Variants of a minibinder against a Pseudomonadota FHA domain-containing protein

The starting design was an 80-residue minibinder set against an FHA domain-containing protein from Pseudomonadota, possibly a single domain of it. All structures and binding effects described here were computed, not measured.

Target sequence: MTLKRITLQLARNPGITEGDARIGYFIVAPLTGDGHLDVDTWREHKKECRVTRFHPDPDEHATGLLTHRGNQWKFHYDDEDEGDDEAGYRLGDHVFKEGEYITVASHGETPLTYRITDISDV

Starting design: MTAKEVLEEIKEKSPEAYKILMMFFKSAKDKIPKLSDKKAKRFAKSQGYMIGLNSEEKKYYYEKVYKLAKKMREEAEANQ

In silico complex, binder last:
Amino acid sequence: MTLKRITLQLARNPGITEGDARIGYFIVAPLTGDGHLDVDTWREHKKECRVTRFHPDPDEHATGLLTHRGNQWKFHYDDEDEGDDEAGYRLGDHVFKEGEYITVASHGETPLTYRITDISDV
Amino acid sequence: MTAKEVLEEIKEKSPEAYKILMMFFKSAKDKIPKLSDKKAKRFAKSQGYMIGLNSEEKKYYYEKVYKLAKKMREEAEANQ
């Protein structure tokens, strides 16, 4: 099984001096041998590629699916009131490695930068 | 069974699960009792996915965290 569990935690951003380990995402996704998101394997395992958004406010938690369309990866949440889709900036171009940074655009808001803090086998 | 006793059950079964849950619990404890049933299930579902390593564990921790949220609500209402 090639699915990985990827943890993103909020890093330093303008106005967020220390980041916050309690804000972020768990993403279950397949990675290629060189660490890119694997579209072909994702297509075979769509229902298993889950995303969880976590936050200190329990109302901000959400669960959904990692989706891919038009060369863009998005987080699509199960319920409409869990929020709109979120988009990872150039997520398909990124090499997923612990310590790397990922930018996510949330709710039409200013994009925020997260650090990849863990990649584990599922 | 009290909310505290549910928390102790989780801690005894898995210190790592307890650590993950407690990351959110300290900031959320005043809000959890006020969650609607739908939102309590949603929070519990997120915890199940974050803690559980397989389908069985995800279901187990979903049920435990949902029970915890329900007990917290009941205890808060009893203290009104």
């Amino acid at each position: 099984m090639t699915l990985k569990r990827i943890t993103l935690q909020l890093a330093r951003n303008p106005g967020i001096t220390e980041g916050d380990a309690r804000i972020g995402y768990f993403i279950v996704a397949p990675l290629t041998g060189d660490g890119h998101l694997d579209v072909d394997t994702w297509r075979e395992h769509k229902k298993e590629c889950r995303v969880t958004r976590f936050h200190p406010d329990p109302d901000e938690h959400a669960t959904g699916l990692l989706t891919h369309r038009g060369n863009q990866w998005k987080f699509h949440y199960d319920d409409e009131d869990e929020g709109d889709d979120e988009a990872g900036y150039r997520l398909g171009d990124h090499v997923f490695k612990e310590g790397e940074y990922i930018t996510v655009a949330s709710h039409g808001e200013t994009p925020l930068t997260y650090r990849i803090t863990d990649i584990s086998d599922v | 069974m009290t909310a505290k006793e549910v928390l102790e059950e989780i801690k005894e079964k898995s210190p790592e699960a307890y650590k993950i849950l407690m990351m959110f619990f300290k900031s959320a404890k005043d809000k959890i009792p006020k969650l609607s049933d739908k939102k309590a299930k949603r929070f519990a579902k997120s915890q199940g996915y974050m803690i559980g390593l397989n389908s069985e564990e995800k279901k187990y921790y979903y049920e435990k965290v949902y029970k915890l949220a329900k007990k917290m609500r009941e205890e808060a209402e009893a203290n009104q």

On the binder's second helix, Met23 lay against target Arg22, and Phe24 sat among target Arg22, Phe54, His55 and His61. The following loop covered target Pro56, Asp57 and Pro58. From the third helix, Lys38, Arg42 and Lys45 reached an acidic target patch of Asp78, Asp79, Asp81 and Glu82, while Phe43 and Ser46 met target His61. Binder Tyr49 and Met50 rested on the target's strands.

The first candidate, Tyr49→Gln, was predicted to weaken binding sharply. The tyrosine had leaned on target Arg50 and Thr63, and with glutamine the binder could not be placed reliably. Losing the ring's packing may have mattered in this particular sequence, but there was no dependable structure to check. The starting design remained the current lead.

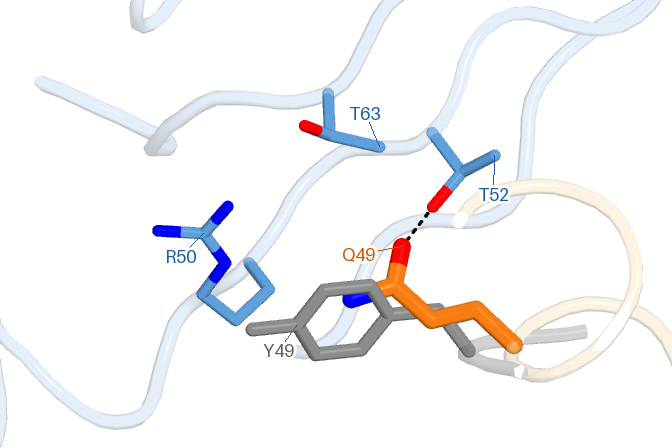
Tyr49→Gln, with the old side chain in gray, the new one in orange, and target Arg50, Thr52 and Thr63 in blue. In every panel, a dashed line is a polar contact in that particular model; the text follows the consensus of the predictions, so the two can differ.

Met23→Gln/Lys31→His was predicted to impair binding severely. Met23 had covered target Arg22, while Lys31 had touched target Pro58 and formed a salt bridge with Asp57. The variant had no trustworthy binding mode. It gave up both nonpolar surface and a dependable positive charge, and the two effects could not be separated.

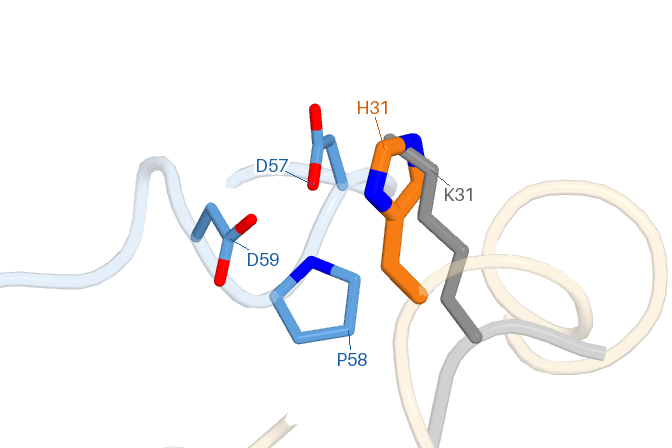
Lys31→His beside target Asp57, Pro58 and Asp59.

With Ile32→Phe/Ser46→Arg, predicted binding was much weaker. Ile32 had rested on target Pro58, and Ser46 had hydrogen-bonded to target His61. Both replacements were bulkier, so crowding was plausible, but the complex was too uncertain to blame either one.

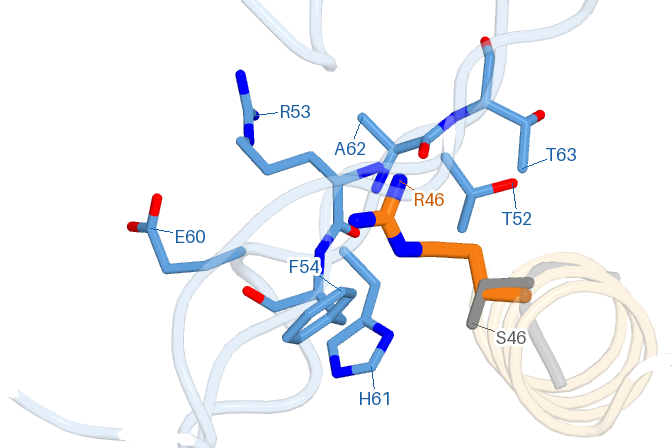
Ser46→Arg laid onto the earlier design's pose, near target Thr52, Phe54, His61 and Thr63.

Next came Lys39→Tyr/Tyr49→Leu, which was predicted to impair binding greatly. The pair removed a positive charge beside target Asp59 and the ring that had lain on target Arg50 and Thr63. No reliable arrangement emerged, leaving each change's share unknown.

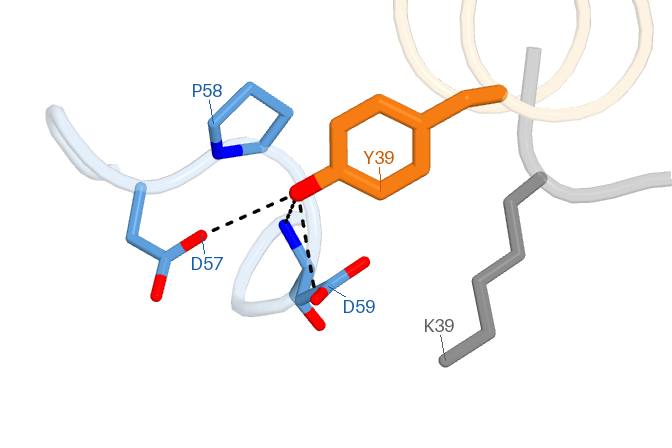
Lys39→Tyr with target Asp57, Pro58 and Asp59.

Leu53→Lys was predicted to improve binding, and this candidate became the current lead. The leucine, in the loop after the third helix, had only grazed target Arg5. Lysine put a positive charge near that arginine, and binder Ile32 lost its contact with target Pro58. Neither would ordinarily help, so the contacts did not explain the gain.

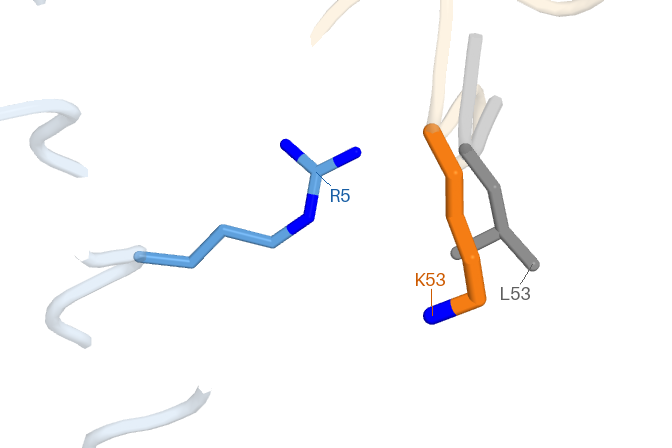
Lys53 in place of Leu53, next to target Arg5.

On that background, Phe43→Arg was predicted to weaken binding substantially. The third-helix ring had lain against target Pro58 and His61, and with arginine the binder found no convincing position. A flexible, charged side chain was probably a poor substitute for a flat nonpolar face against those two rings.

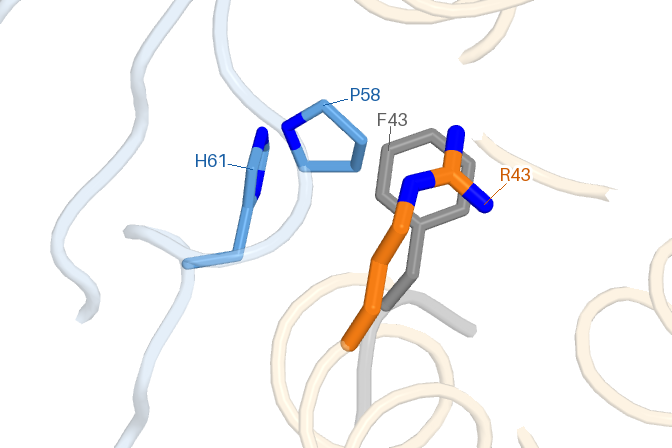
Phe43→Arg with target Pro58 and His61.

Tyr49→Gln was then tried with Lys53 present and was predicted to strengthen binding, so it was carried forward. Where tyrosine had pressed on target Arg50 and Thr63, glutamine only brushed them, along with target Phe26 and Thr52. Elsewhere, binder Ile32 regained target Pro58, and binder Lys39 formed a salt bridge with target Asp59. The smaller side chain may have let the binder settle differently. The same change had fared very badly in the starting design, so its effect depended on the residue at binder position 53.

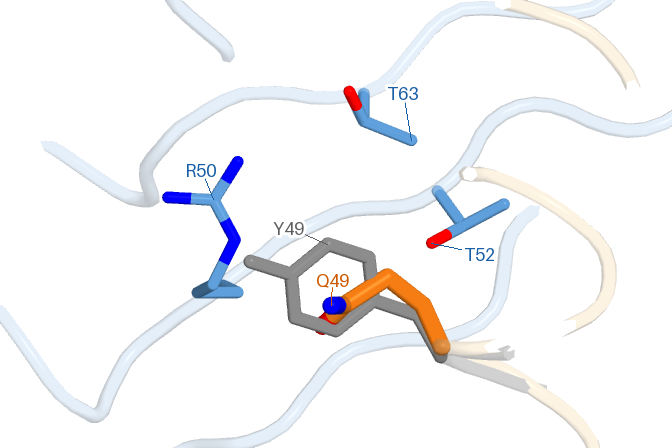
Tyr49→Gln facing target Arg50, Thr52 and Thr63.

Lys31→Phe was predicted to impair binding heavily. The loop lysine had lain along target Asp57 and Pro58, pairing with the aspartate's charge, and the variant could not be positioned with confidence. A rigid, uncharged ring may have suited this acidic edge poorly, which would also fit the earlier candidate containing His31.

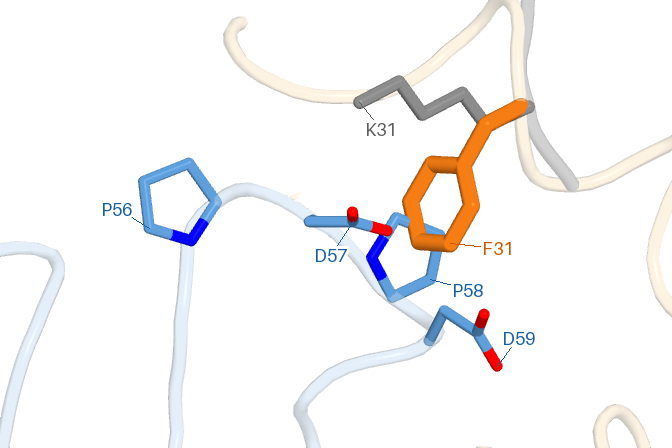
Lys31→Phe laid onto the earlier design's pose, beside target Pro56, Asp57, Pro58 and Asp59.

The double change Phe25→Val/Ser27→Asp was predicted to improve binding greatly, and both joined Gln49 and Lys53 in the current lead. Binder position 25, on the second helix, had no persistent target contact with either side chain. In the loop, Ser27 had touched target Pro56 and hydrogen-bonded to its backbone, whereas Asp27 formed a salt bridge with target Arg22. That charge pair was the more visible explanation, but neither change was tested alone.

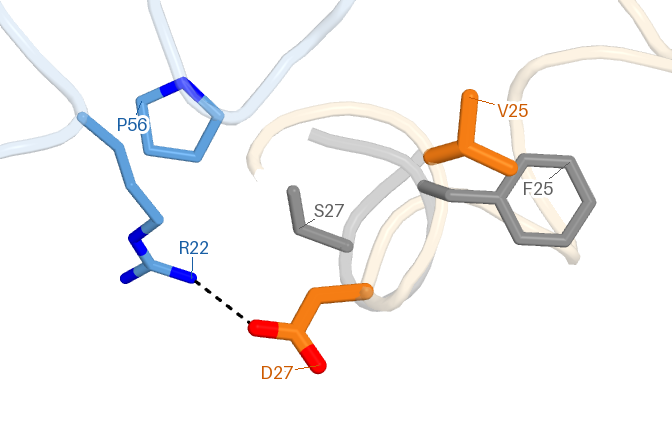
Phe25→Val/Ser27→Asp with target Arg22 and Pro56.

For Phe24→Gln, the prediction was much weaker binding. Phenylalanine had nestled among target Arg22, Phe54, His55 and His61, while glutamine only skimmed the last three. Binder Met23 also came away from target Arg22, although binder Lys31 picked up contact with target Asp57. The largely aromatic site appeared to need a nonpolar ring to fill it.

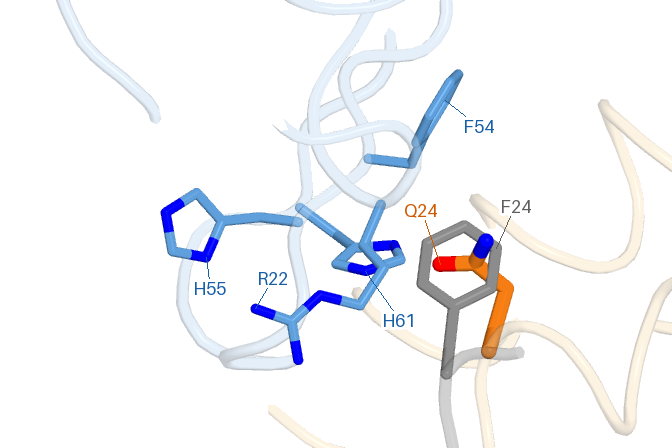
Phe24→Gln among target Arg22, Phe54, His55 and His61.

Ala28→Asp was predicted to weaken binding markedly. The loop alanine had sat against target Pro58, but aspartate lost that contact and scarcely reached target Pro56 and Asp57. The likely cost was trading a snug methyl group for a carboxylate near an already acidic target loop.

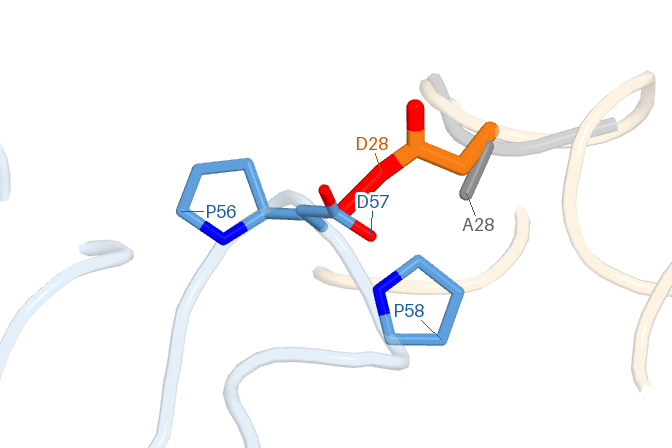
Ala28→Asp beside target Pro56, Asp57 and Pro58.

Gln49→Glu left predicted binding about the same and was not kept. Glutamate replaced the glutamine's glancing contacts with a salt bridge to target Arg50. Its attraction may have been offset by the cost of drawing charged groups partly out of water.

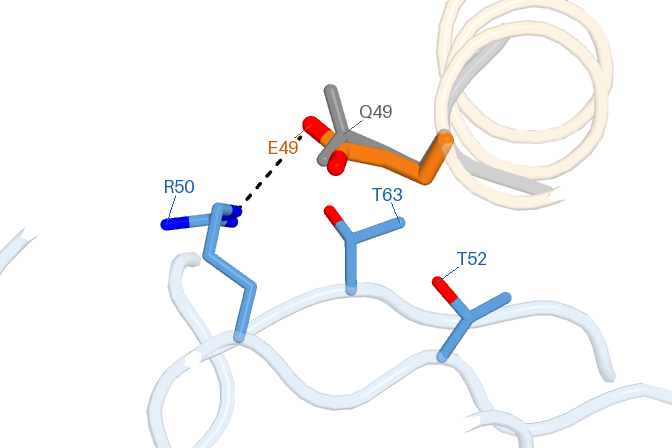
Gln49→Glu with target Arg50, Thr52 and Thr63.

Leu21→Phe was predicted to impair binding severely. Neither side chain at this second-helix position kept in touch with the target, so the contacts offered no explanation. The larger ring might have disturbed the binder's own packing.

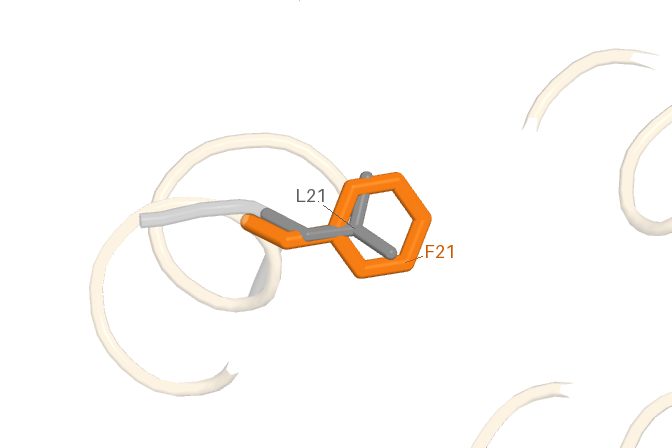
Leu21→Phe, with no target residue near enough to be drawn.

The candidate carrying Phe24→Tyr was predicted to bind far more weakly. Tyrosine met the same target residues as phenylalanine, namely Arg22, Phe54, His55 and His61, so no lost contact accounted for the drop. Its hydroxyl may have been crowded or buried without a good partner. Together with the glutamine result, this suggested a site intolerant of polar groups.

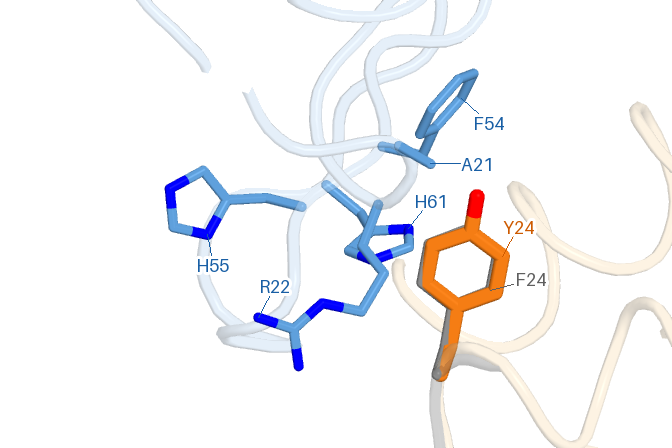
Phe24→Tyr among target Ala21, Arg22, Phe54, His55 and His61.

Glu16→Ser made no appreciable difference to predicted binding, and the current lead stood. This second-helix position had no lasting target contact before or after, consistent with a side chain outside the interface.

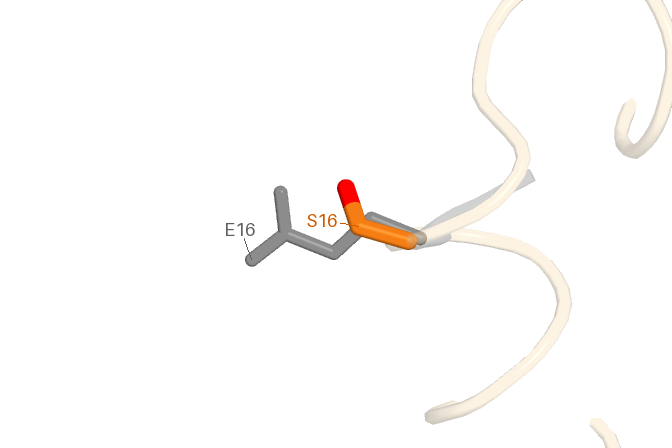
Glu16→Ser, with no target residue within drawing distance.

Met50→Ile was predicted to weaken binding greatly. Methionine had stretched across target Phe26, Thr52 and Phe54. Isoleucine kept the backbone hydrogen bond to target Arg5 but no longer reached Phe26, and binder Met23 lost its hold on target Arg22. A shorter, branched side chain seemed unable to span this surface, despite being nonpolar.

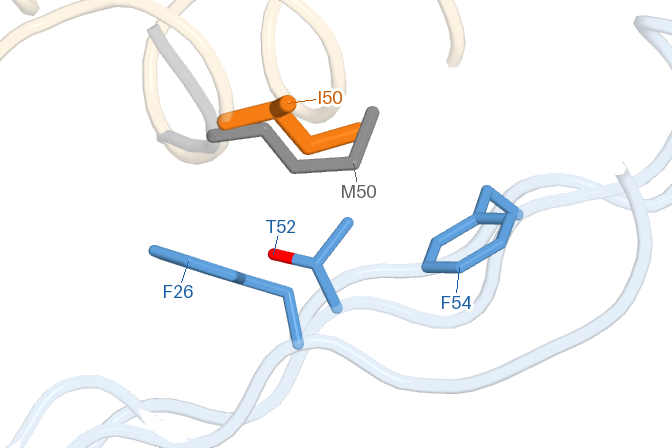
Met50→Ile over target Phe26, Thr52 and Phe54.

At the same position, Met50→Arg was predicted to impair binding sharply. The binder's new arginine reached target Phe26 and Phe54 and kept the backbone bond to target Arg5, but the contact with target Thr52 was gone. Length alone was apparently insufficient, perhaps because it brought a charge onto a mostly nonpolar patch.

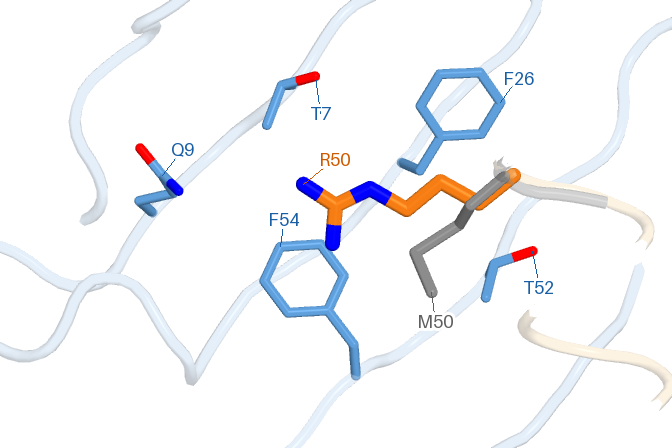
Met50→Arg with target Thr7, Gln9, Phe26, Thr52 and Phe54.

With Lys39→Met, predicted binding was essentially unchanged, and lysine was retained. Methionine still lay against target Asp59, but the salt bridge disappeared, as did binder Leu35's contact with that aspartate. This third-helix charge pair therefore seemed to contribute little.

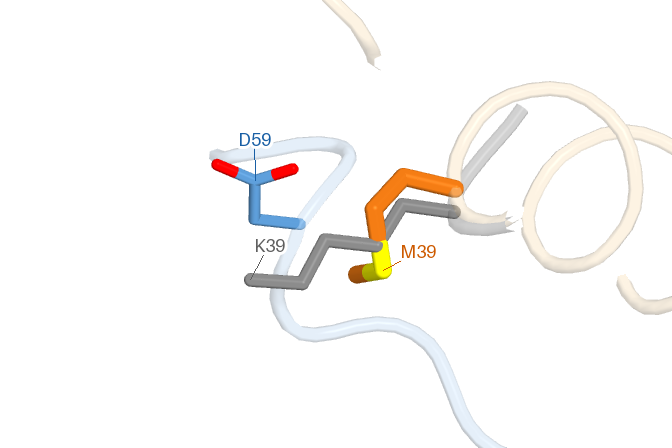
Lys39→Met next to target Asp59.

Asp27→Glu/Lys38→Arg was predicted to weaken binding and was set aside. Glu27 kept the salt bridge to target Arg22 and added packing against it, while Arg38 preserved the bridge to target Asp81. The contacts did not account for the decline. Either larger side chain might have fitted less comfortably despite keeping its charge.

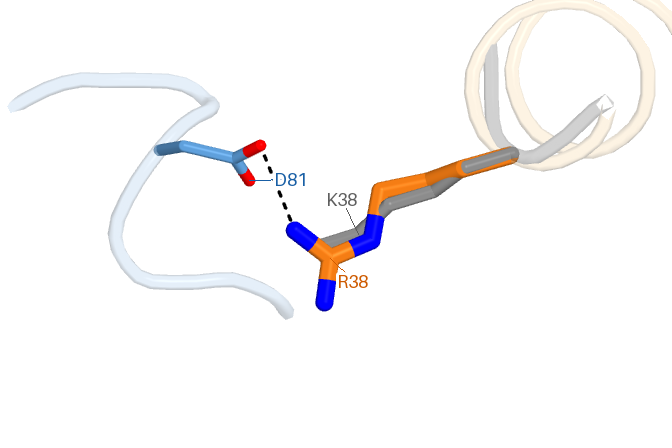
Lys38→Arg next to target Asp81.

The best design overall carried Phe25→Val/Ser27→Asp/Tyr49→Gln/Leu53→Lys. It was predicted to bind far better than the starting design, with a confidently modelled interface.

Final design: MTAKEVLEEIKEKSPEAYKILMMFVKDAKDKIPKLSDKKAKRFAKSQGQMIGKNSEEKKYYYEKVYKLAKKMREEAEANQ

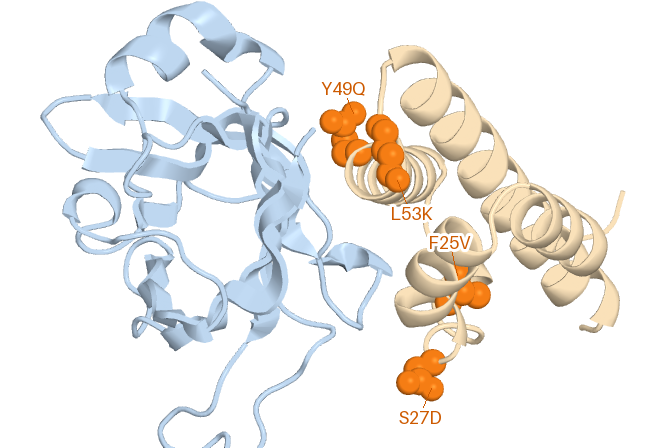
The whole final complex, with the target in pale blue, the binder in pale orange, and side chains that differ from the start as orange spheres.

The predictions favored a closely fitted nonpolar center on the binder: Phe24 among target Arg22, Phe54, His55 and His61, Phe43 against target Pro58 and His61, a small Ala28 on target Pro58, and a long, unbranched Met50 across target Phe26, Thr52 and Phe54. Around it, the favored design paired Asp27 with target Arg22, a change tested only alongside Val25. It also kept Met23 on that arginine, Lys31 beside target Pro58, Ser46 on target His61, and Lys38, Arg42 and Lys45 at the target's acidic patch, though of these only Lys31 was varied alone. Lysine was preferred to leucine at binder position 53, and only with it did glutamine beat tyrosine at position 49, where glutamate did about as well.

Salt bridges from binder positions 39 and 49 appeared optional. What the predictions disfavored were polar or charged replacements in the nonpolar center, even an added hydroxyl at position 24, along with a shorter, branched side chain at position 50 and a bulky ring at position 21 or 31.